The target is a plasmid maintenance system killer protein from Duganella, and the binder is a nanobody.

Target sequence: MSFQAKEIRHKGLQRFWNSAGKDTSGISASKAKVTRAILVHLHTARSLDDLRGGLGVSKNFKQLSGHACRYSIEVNANWRITFDCADPHSGELTNIDLEDLHRRGGAKRH

Starting nanobody: QVQLVESGGGLVQAEGSLRLSCLVSGDDIGYNVLGWYRQAPGKQREFVARIVGETYFTYADSVRGRFTISKDNSKKTLYLQMGSLQPEDTAVYYCRLRNFGGYWGQGTQVTVSS

A model of the two together, with the target as the first chain:
Amino acid sequence: MSFQAKEIRHKGLQRFWNSAGKDTSGISASKAKVTRAILVHLHTARSLDDLRGGLGVSKNFKQLSGHACRYSIEVNANWRITFDCADPHSGELTNIDLEDLHRRGGAKRH
Amino acid sequence: QVQLVESGGGLVQAEGSLRLSCLVSGDDIGYNVLGWYRQAPGKQREFVARIVGETYFTYADSVRGRFTISKDNSKKTLYLQMGSLQPEDTAVYYCRLRNFGGYWGQGTQVTVSS
Repeated sequence: MSFQAKEIRHKGLQRFWNSAGKDTSGISASKAKVTRAILVHLHTARSLDDLRGGLGVSKNFKQLSGHACRYSIEVNANWRITFDCADPHSGELTNIDLEDLHRRGGAKRH
Repeated sequence: QVQLVESGGGLVQAEGSLRLSCLVSGDDIGYNVLGWYRQAPGKQREFVARIVGETYFTYADSVRGRFTISKDNSKKTLYLQMGSLQPEDTAVYYCRLRNFGGYWGQGTQVTVSS
């Protein structure tokens, strides 16, 4: 699995990725290492099953209700990284975002 | 600057064992994706083993049960314990670290004789 940096829709998260972790102004700086680990795994995983195994139950990897191909991974109690994956075996990941977990129904903040 | 230095390769007889080491400098290895790859002459580089975080390990089918990946965060070192080696395991073995970029070591030669 892989993604292009342009598919990161959250601008703070995109700056974090493009700056190789140096610009944390748009994310939680105390969670920069966890955020890096999640993004690197999204970029290097071989499949959705590999993502699920590598992130474990502690990151609450799940498919979002009401979405055919959208998933979430928890960064902390408040925030999650979300993405689309159309092909579970080799697909390119798209629409990568950083969303507030206490919003119901998959509401987005950008 | 991230640098990766492999060691521990050499010549070994079939059914033998080797332990490869990869010293990482310039980054913390606790939050990275780390792995071993190998390239036999005339072939493309292939996946061998990967560790994600502290507890998730994956292996190529050809090495499962014979090879064990591990790491020591305090020593910034990735390991590959290779057992039951066969001539088809002969290759240059590369360490890889994935953070925002991808970094390769220079490789260490493993040669398994019959």

Residues are numbered sequentially along each chain, not by an antibody scheme. All structures and binding effects described here are computed, and none has been tested experimentally.

The site is mostly helical. It includes a patch formed by target F16, W17, A20 and G21, a stretch from K33 to R46 that mixes basic, polar and nonpolar side chains, and acidic D50 near G53 and G54.

In the starting nanobody, CDR1 residues D27 and D28 form salt bridges with target R36 and K33, respectively. In CDR2, R50 pairs with target D50 and hydrogen bonds to the backbone of target T44, although it lies near the target's like-charged R46. CDR3 reaches target H43, T44 and the F16 patch. Each variant is built on the best design so far, called the baseline, and compared with it.

## Variant 1: Y56T

With Y56T, the nanobody is predicted to bind the target far less readily. Y56, in CDR2, hydrogen bonds to target D50 and lies against D50, G53 and G54. Glycines leave the backbone exposed to a flat ring, and threonine is probably too short to cover this surface. The variant has no reliable binding pose, so Y56 stays.

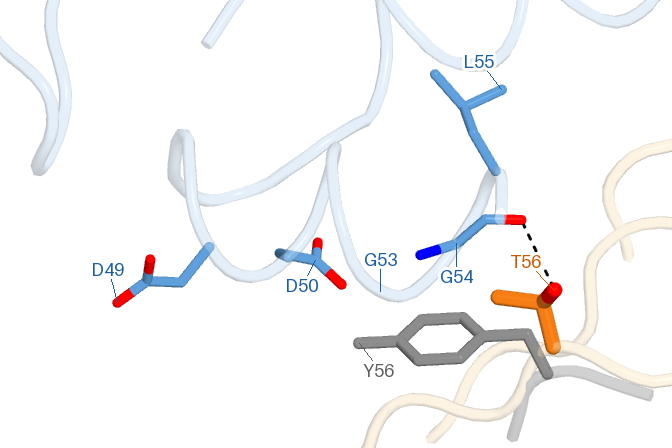
Y56T beside target D49, D50, G53 and G54, with the old side chain gray, the new one orange and target residues blue. Each close-up shows one of several predicted models, with close polar atoms joined by dashes; only those that persist from model to model count as bonds in the text.

## Variant 2: F100G

F100G makes predicted binding much worse. The F100 ring, in CDR3, nestles against target F16, W17, A20, G21 and R36. Glycine leaves nothing to cover this largely nonpolar patch, which may be why no convincing complex emerges. F100 is retained.

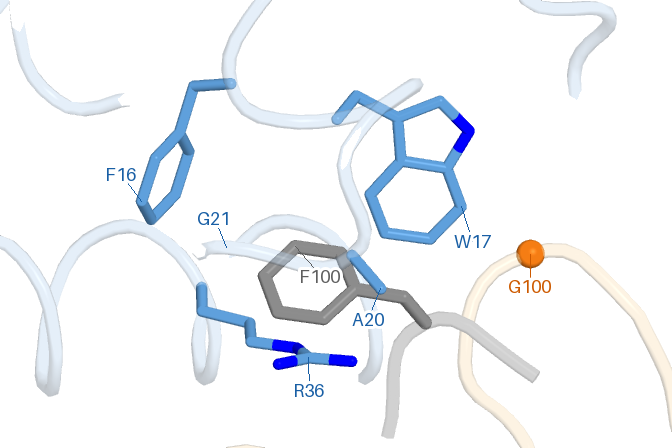
F100G at the target patch of F16, W17, A20, G21 and R36.

## Variant 3: V52L/T58N/R98L

What V52L/T58N/R98L does is sharply reduce predicted binding. In the baseline's CDR2, V52 rests on target H41 and G54, while T58 grazes target R46 and D50. R98, in CDR3, contacts target T44 and makes a hydrogen bond to H43 that a leucine side chain cannot. The variant cannot be placed reliably, and the three effects cannot be separated. The set is dropped.

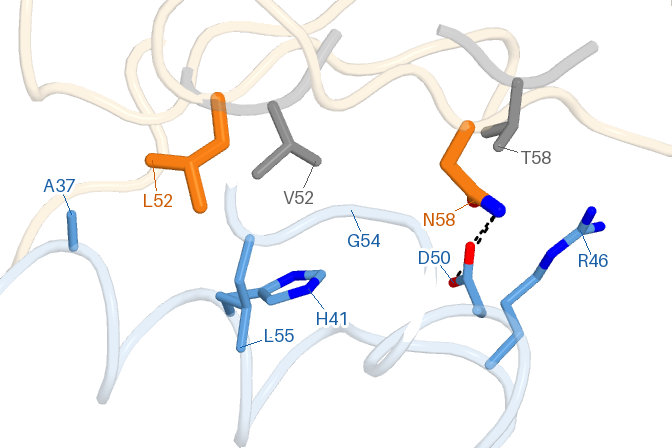
V52L and T58N near target H41, R46, D50 and G54.

## Variant 4: D27W

The D27W variant is expected to bind far more loosely than the baseline. Tryptophan removes the CDR1 charge that pairs with target R36, and the model finds no dependable pose. Either the lost salt bridge or the added bulk could be responsible. D27 stays.

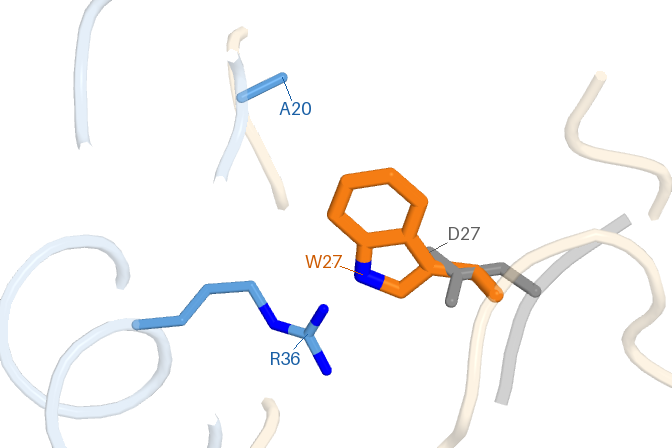
D27W beside target A20 and R36.

## Variant 5: N32G/T58S/F100S

As far as predicted binding goes, N32G/T58S/F100S is highly detrimental. N32, in CDR1, only brushes target R36, and binder T58 is similarly peripheral, whereas F100 covers the patch around target F16 and W17. No clear pose remains. Loss of the ring is a plausible cause, given F100G, although this variant does not isolate it. The starting design remains the baseline.

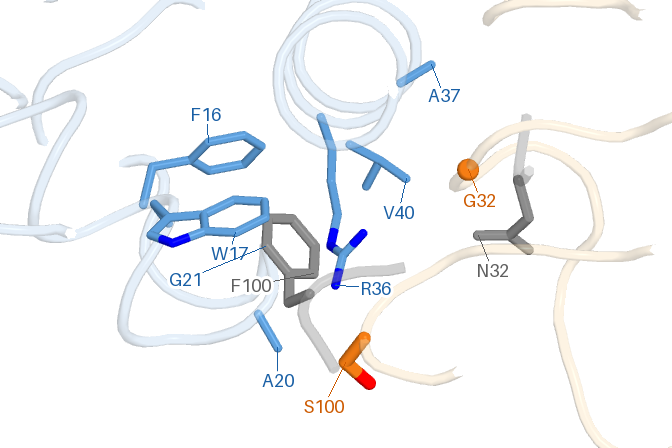
F100S and N32G near target F16, W17, R36, A37 and V40.

## Variant 6: G53S/T58N

With G53S/T58N, the nanobody is predicted to bind more readily. Both mutations lie in CDR2. Binder G53 has no stable contact, but serine there lightly touches target G54. Where T58 only skims target R46 and D50, N58 settles against R46, perhaps because its amide reaches farther. Either mutation could supply the gain, and both enter the baseline.

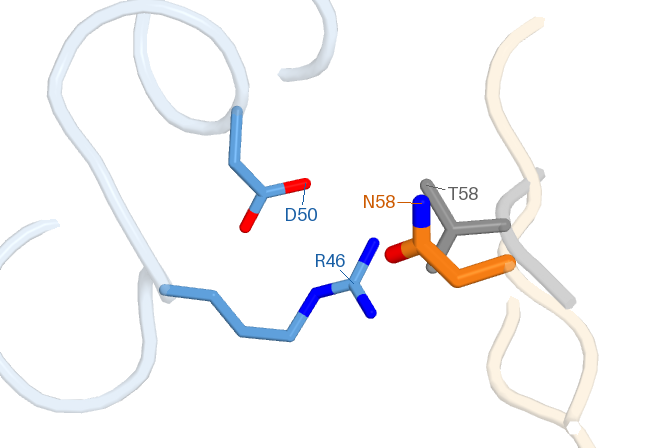
T58N beside target R46 and D50.

## Variant 7: D27I/Y56Q

D27I/Y56Q makes the nanobody bind far worse in the model. Isoleucine cannot keep the salt bridge to target R36. Glutamine can form hydrogen bonds but has no ring to lay over target D50, G53 and G54. Both losses may contribute, though there is no trustworthy pose to inspect. Neither mutation is kept.

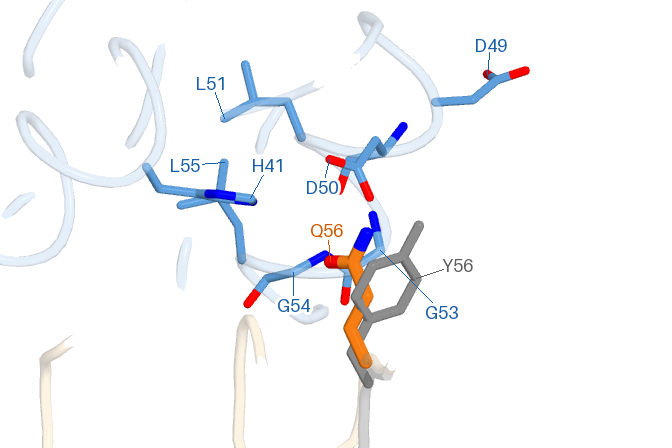
Y56Q, overlaid on the earlier design's pose, near target D49, D50, G53 and G54.

## Variant 8: N32D/Y56Q/F100Y

The effect of N32D/Y56Q/F100Y is to cut predicted binding severely. N32D adds a charge at a position that grazes target R36, Y56Q again removes the ring beside target D50, and F100Y brings a hydroxyl to the patch at target F16 and W17. The binding geometry becomes uncertain, and the set is discarded without revealing whether F100Y alone is tolerated.

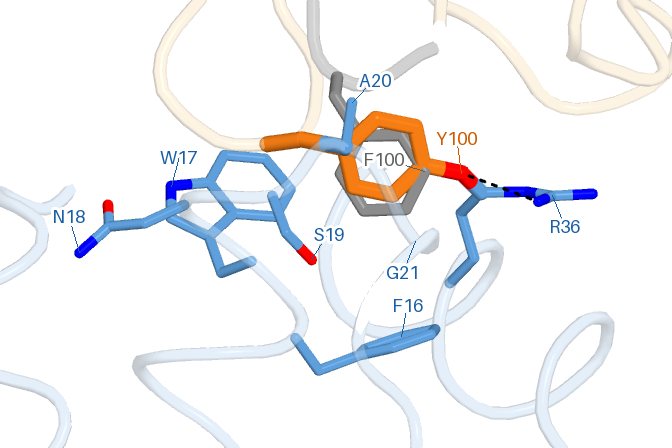
F100Y among target F16, W17, A20, G21 and R36.

## Variant 9: F100L

The F100L variant is expected to be a much looser binder than the baseline. Leucine preserves the hydrophobic character of this CDR3 position, yet no well-defined complex results. Hydrophobicity alone therefore seems insufficient: the patch around target F16 and W17 probably favors the size and flat face of phenylalanine, which stays.

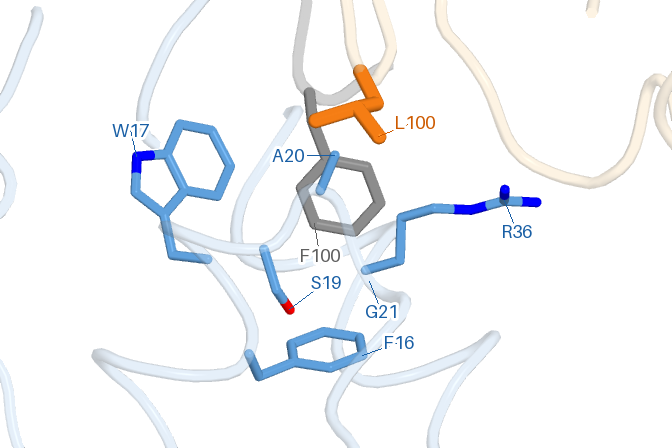
F100L, overlaid on the earlier design's pose, near target F16, W17, A20 and R36.

## Variant 10: D28E

For predicted binding, D28E is detrimental. In the current baseline, D28 of CDR1 no longer holds a steady contact with the target, and the longer glutamate only just reaches target K33. The charge is unchanged, and these contacts do not explain the decline. D28 is retained.

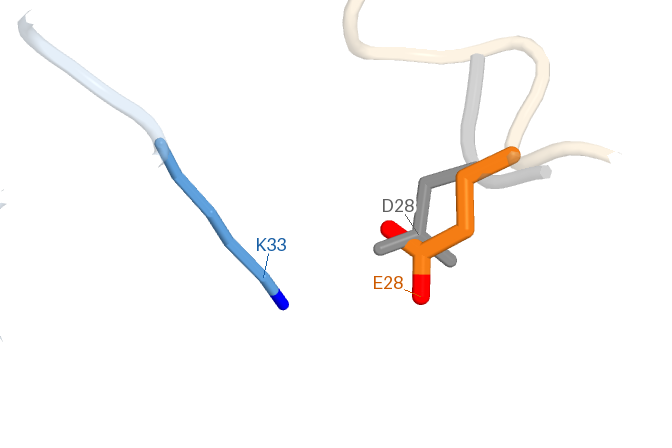
D28E beside target K33.

## Variant 11: V52L

With V52L, the nanobody is predicted to bind far more readily. V52 rests on target H41 and G54, whereas L52 packs against target D50 and hydrogen bonds to H41 through its own backbone. Nearby, binder V33 gains contact with target H41, binder R50 with target R46, and binder S53 hydrogen bonds to the backbone of target G53. Binder Y56 loses its contact with target G54.

The longer side chain appears to reseat CDR2, and V52L joins the baseline. Since V52L and T58N are now both accepted, R98L becomes the main suspect in variant 3, although that variant also lacks G53S.

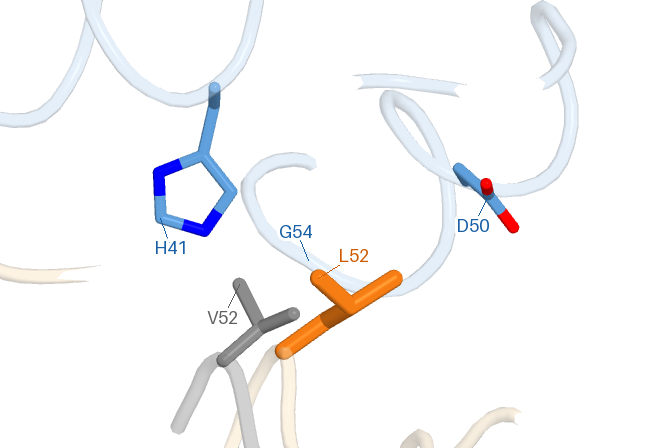
V52L among target H41, D50 and G54.

## Variant 12: L52E/N58S

L52E/N58S makes predicted binding much worse. Glutamate puts a negative charge where L52 meets target D50, inviting repulsion. Binder N58 now hydrogen bonds to that same aspartate, and serine may be too short to do so. Without a credible pose, both explanations remain inferences. The baseline is unchanged.

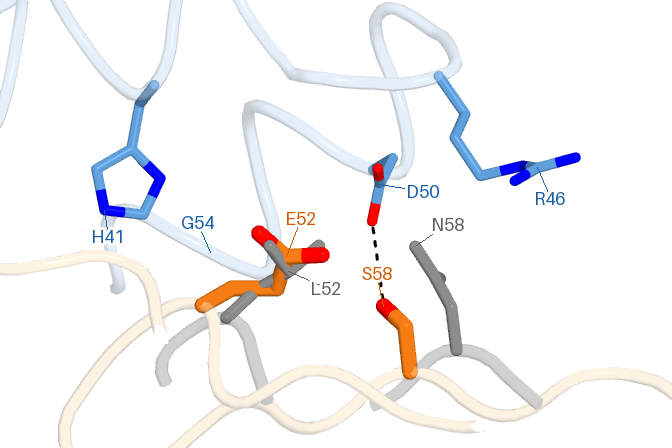
L52E and N58S near target H41, R46, D50 and G54.

## Variant 13: D28R/Y56L/N58T

What D28R/Y56L/N58T does is greatly weaken predicted binding. In this baseline, D28 again pairs with target K33, so arginine would bring like charges together. Y56 packs against target D49, D50 and G53 and hydrogen bonds to D50 and the D49 backbone, which leucine's side chain cannot do. N58T puts another bond to target D50 at risk. The variant finds no settled pose and is dropped, with no single cause established.

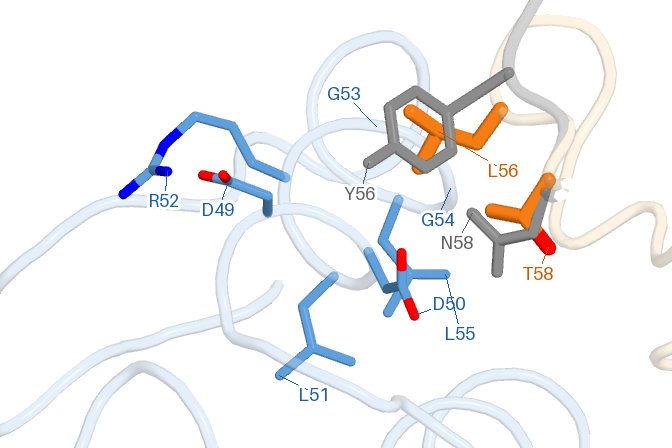
Y56L and N58T, overlaid on the earlier design's pose, near target D49, D50, G53 and G54.

## Variant 14: Y31L/V33P/R98W

The Y31L/V33P/R98W variant is expected to bind more tightly than the baseline. In CDR1, L31 gives up tyrosine's contact with target K33, keeps those with V34 and A37, and adds a backbone hydrogen bond to H41. P33 sits on target V40 and H41, like the valine it replaces. In CDR3, W98 loses arginine's hydrogen bond to target H43 but stays against T44.

Elsewhere, binder L52 trades its hydrogen bond to target H41 for packing, binder N99 gains contact with target R36, and binder R50 stops packing against target R46. Nonpolar side chains plausibly suit this helix face, but no mutation can be credited individually. All three are carried forward.

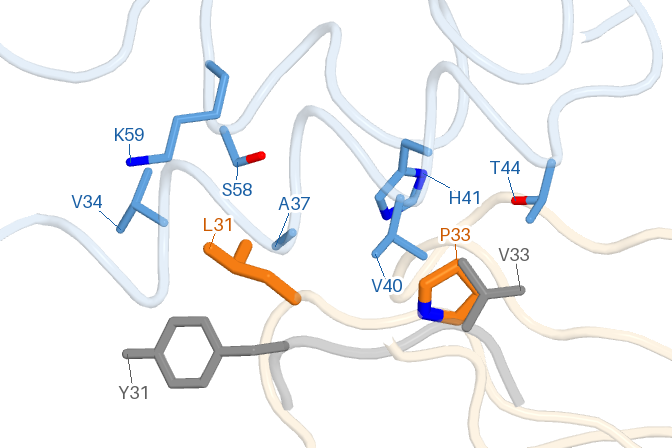
Y31L and V33P near target V34, A37, V40 and H41.

## Variant 15: D28Q/P33Y

As far as predicted binding goes, D28Q/P33Y is strongly detrimental. D28 now makes only glancing contact with target K33 and R36, while P33 lies directly on target V40 and H41. Tyrosine may be too large for that space, and the lost charge may also matter. No reliable pose is available to distinguish these effects, and neither mutation is kept.

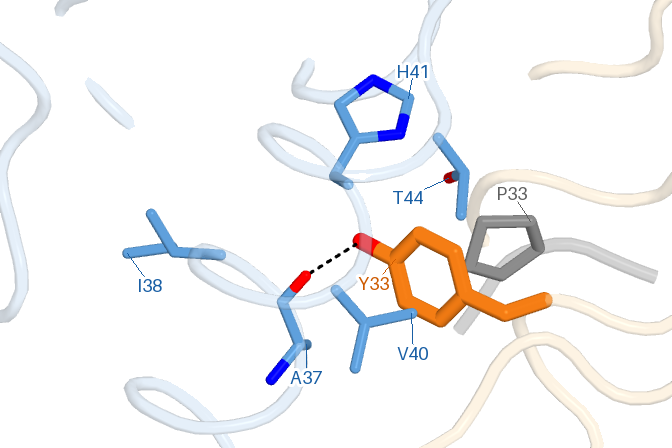
P33Y beside target A37, V40, H41 and T44.

## Variant 16: E54Q

With E54Q, the nanobody is predicted to bind about as before. Neither glutamate nor glutamine at this CDR2 position makes a lasting contact with the target, which probably explains why removing the charge matters little. The baseline keeps E54.

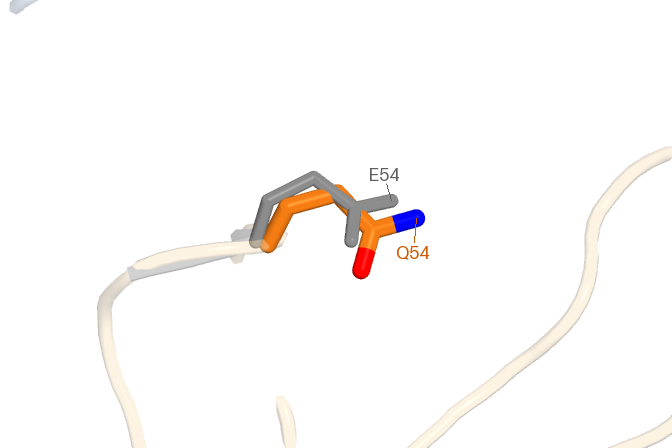
E54Q, with no target residue close enough to be drawn.

## Variant 17: N32Y/L52S/Y56F

N32Y/L52S/Y56F makes predicted binding far worse. Y32 packs against target R36 and A37, which asparagine only brushes. However, S52 merely skims target H41 and G54 in place of leucine's packing on H41 and D50. F56 still covers target D50 and G53 but loses the D49 contact and tyrosine's hydrogen bonds.

Binder L31 and F100 gain contacts with target K33 and V40, respectively. Meanwhile, binder D27 loses its salt bridge to target R36, framework F47 its packing on target R46, and binder N58 its hydrogen bond to target D50. The added packing apparently cannot offset these losses, and the set is dropped.

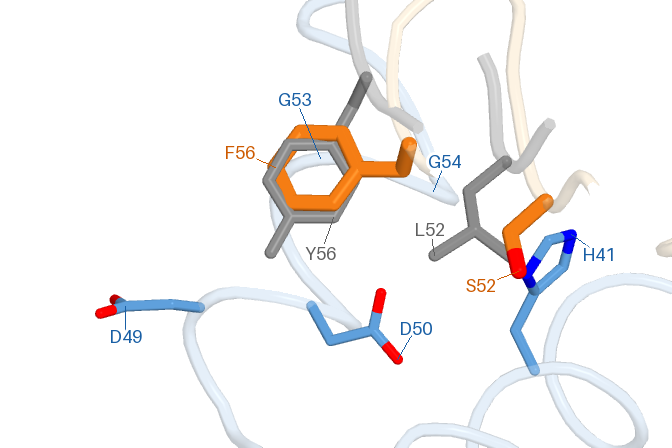
Y56F and L52S near target H41, D49, D50, G53 and G54.

## The resulting design

The best design is variant 14, which carries Y31L/V33P/V52L/G53S/T58N/R98W. It has a confidently modeled interface and is predicted to bind far better than the starting nanobody.

Final nanobody: QVQLVESGGGLVQAEGSLRLSCLVSGDDIGLNPLGWYRQAPGKQREFVARILSETYFNYADSVRGRFTISKDNSKKTLYLQMGSLQPEDTAVYYCRLWNFGGYWGQGTQVTVSS

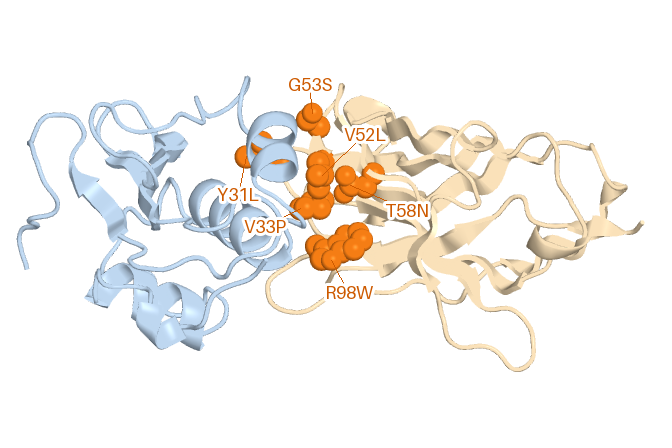
The final complex, with the target pale blue, the binder pale orange and side chains that differ from the start as orange spheres.

The predictions favor a binder with two aromatic anchors: F100 on the patch around target F16 and W17, and Y56 across target D49, D50 and G53. They also favor an aspartate at binder position 27 to pair with target R36. Leucine at 52, against target H41 and D50, is the one mutation that improves predicted binding on its own. Around it, polar R50 and N58 engage target D50, and S53 bonds to the backbone of target G53. Nonpolar L31, P33 and W98 are favored as a group along the target helix from V34 to T44.

The predictions argue against shrinking either anchor, replacing D27 with a bulky hydrophobic residue, or lengthening D28 to glutamate. An acidic or small polar residue at binder position 52 and a large ring at 33 also look unfavorable, although that evidence comes only from combined mutations.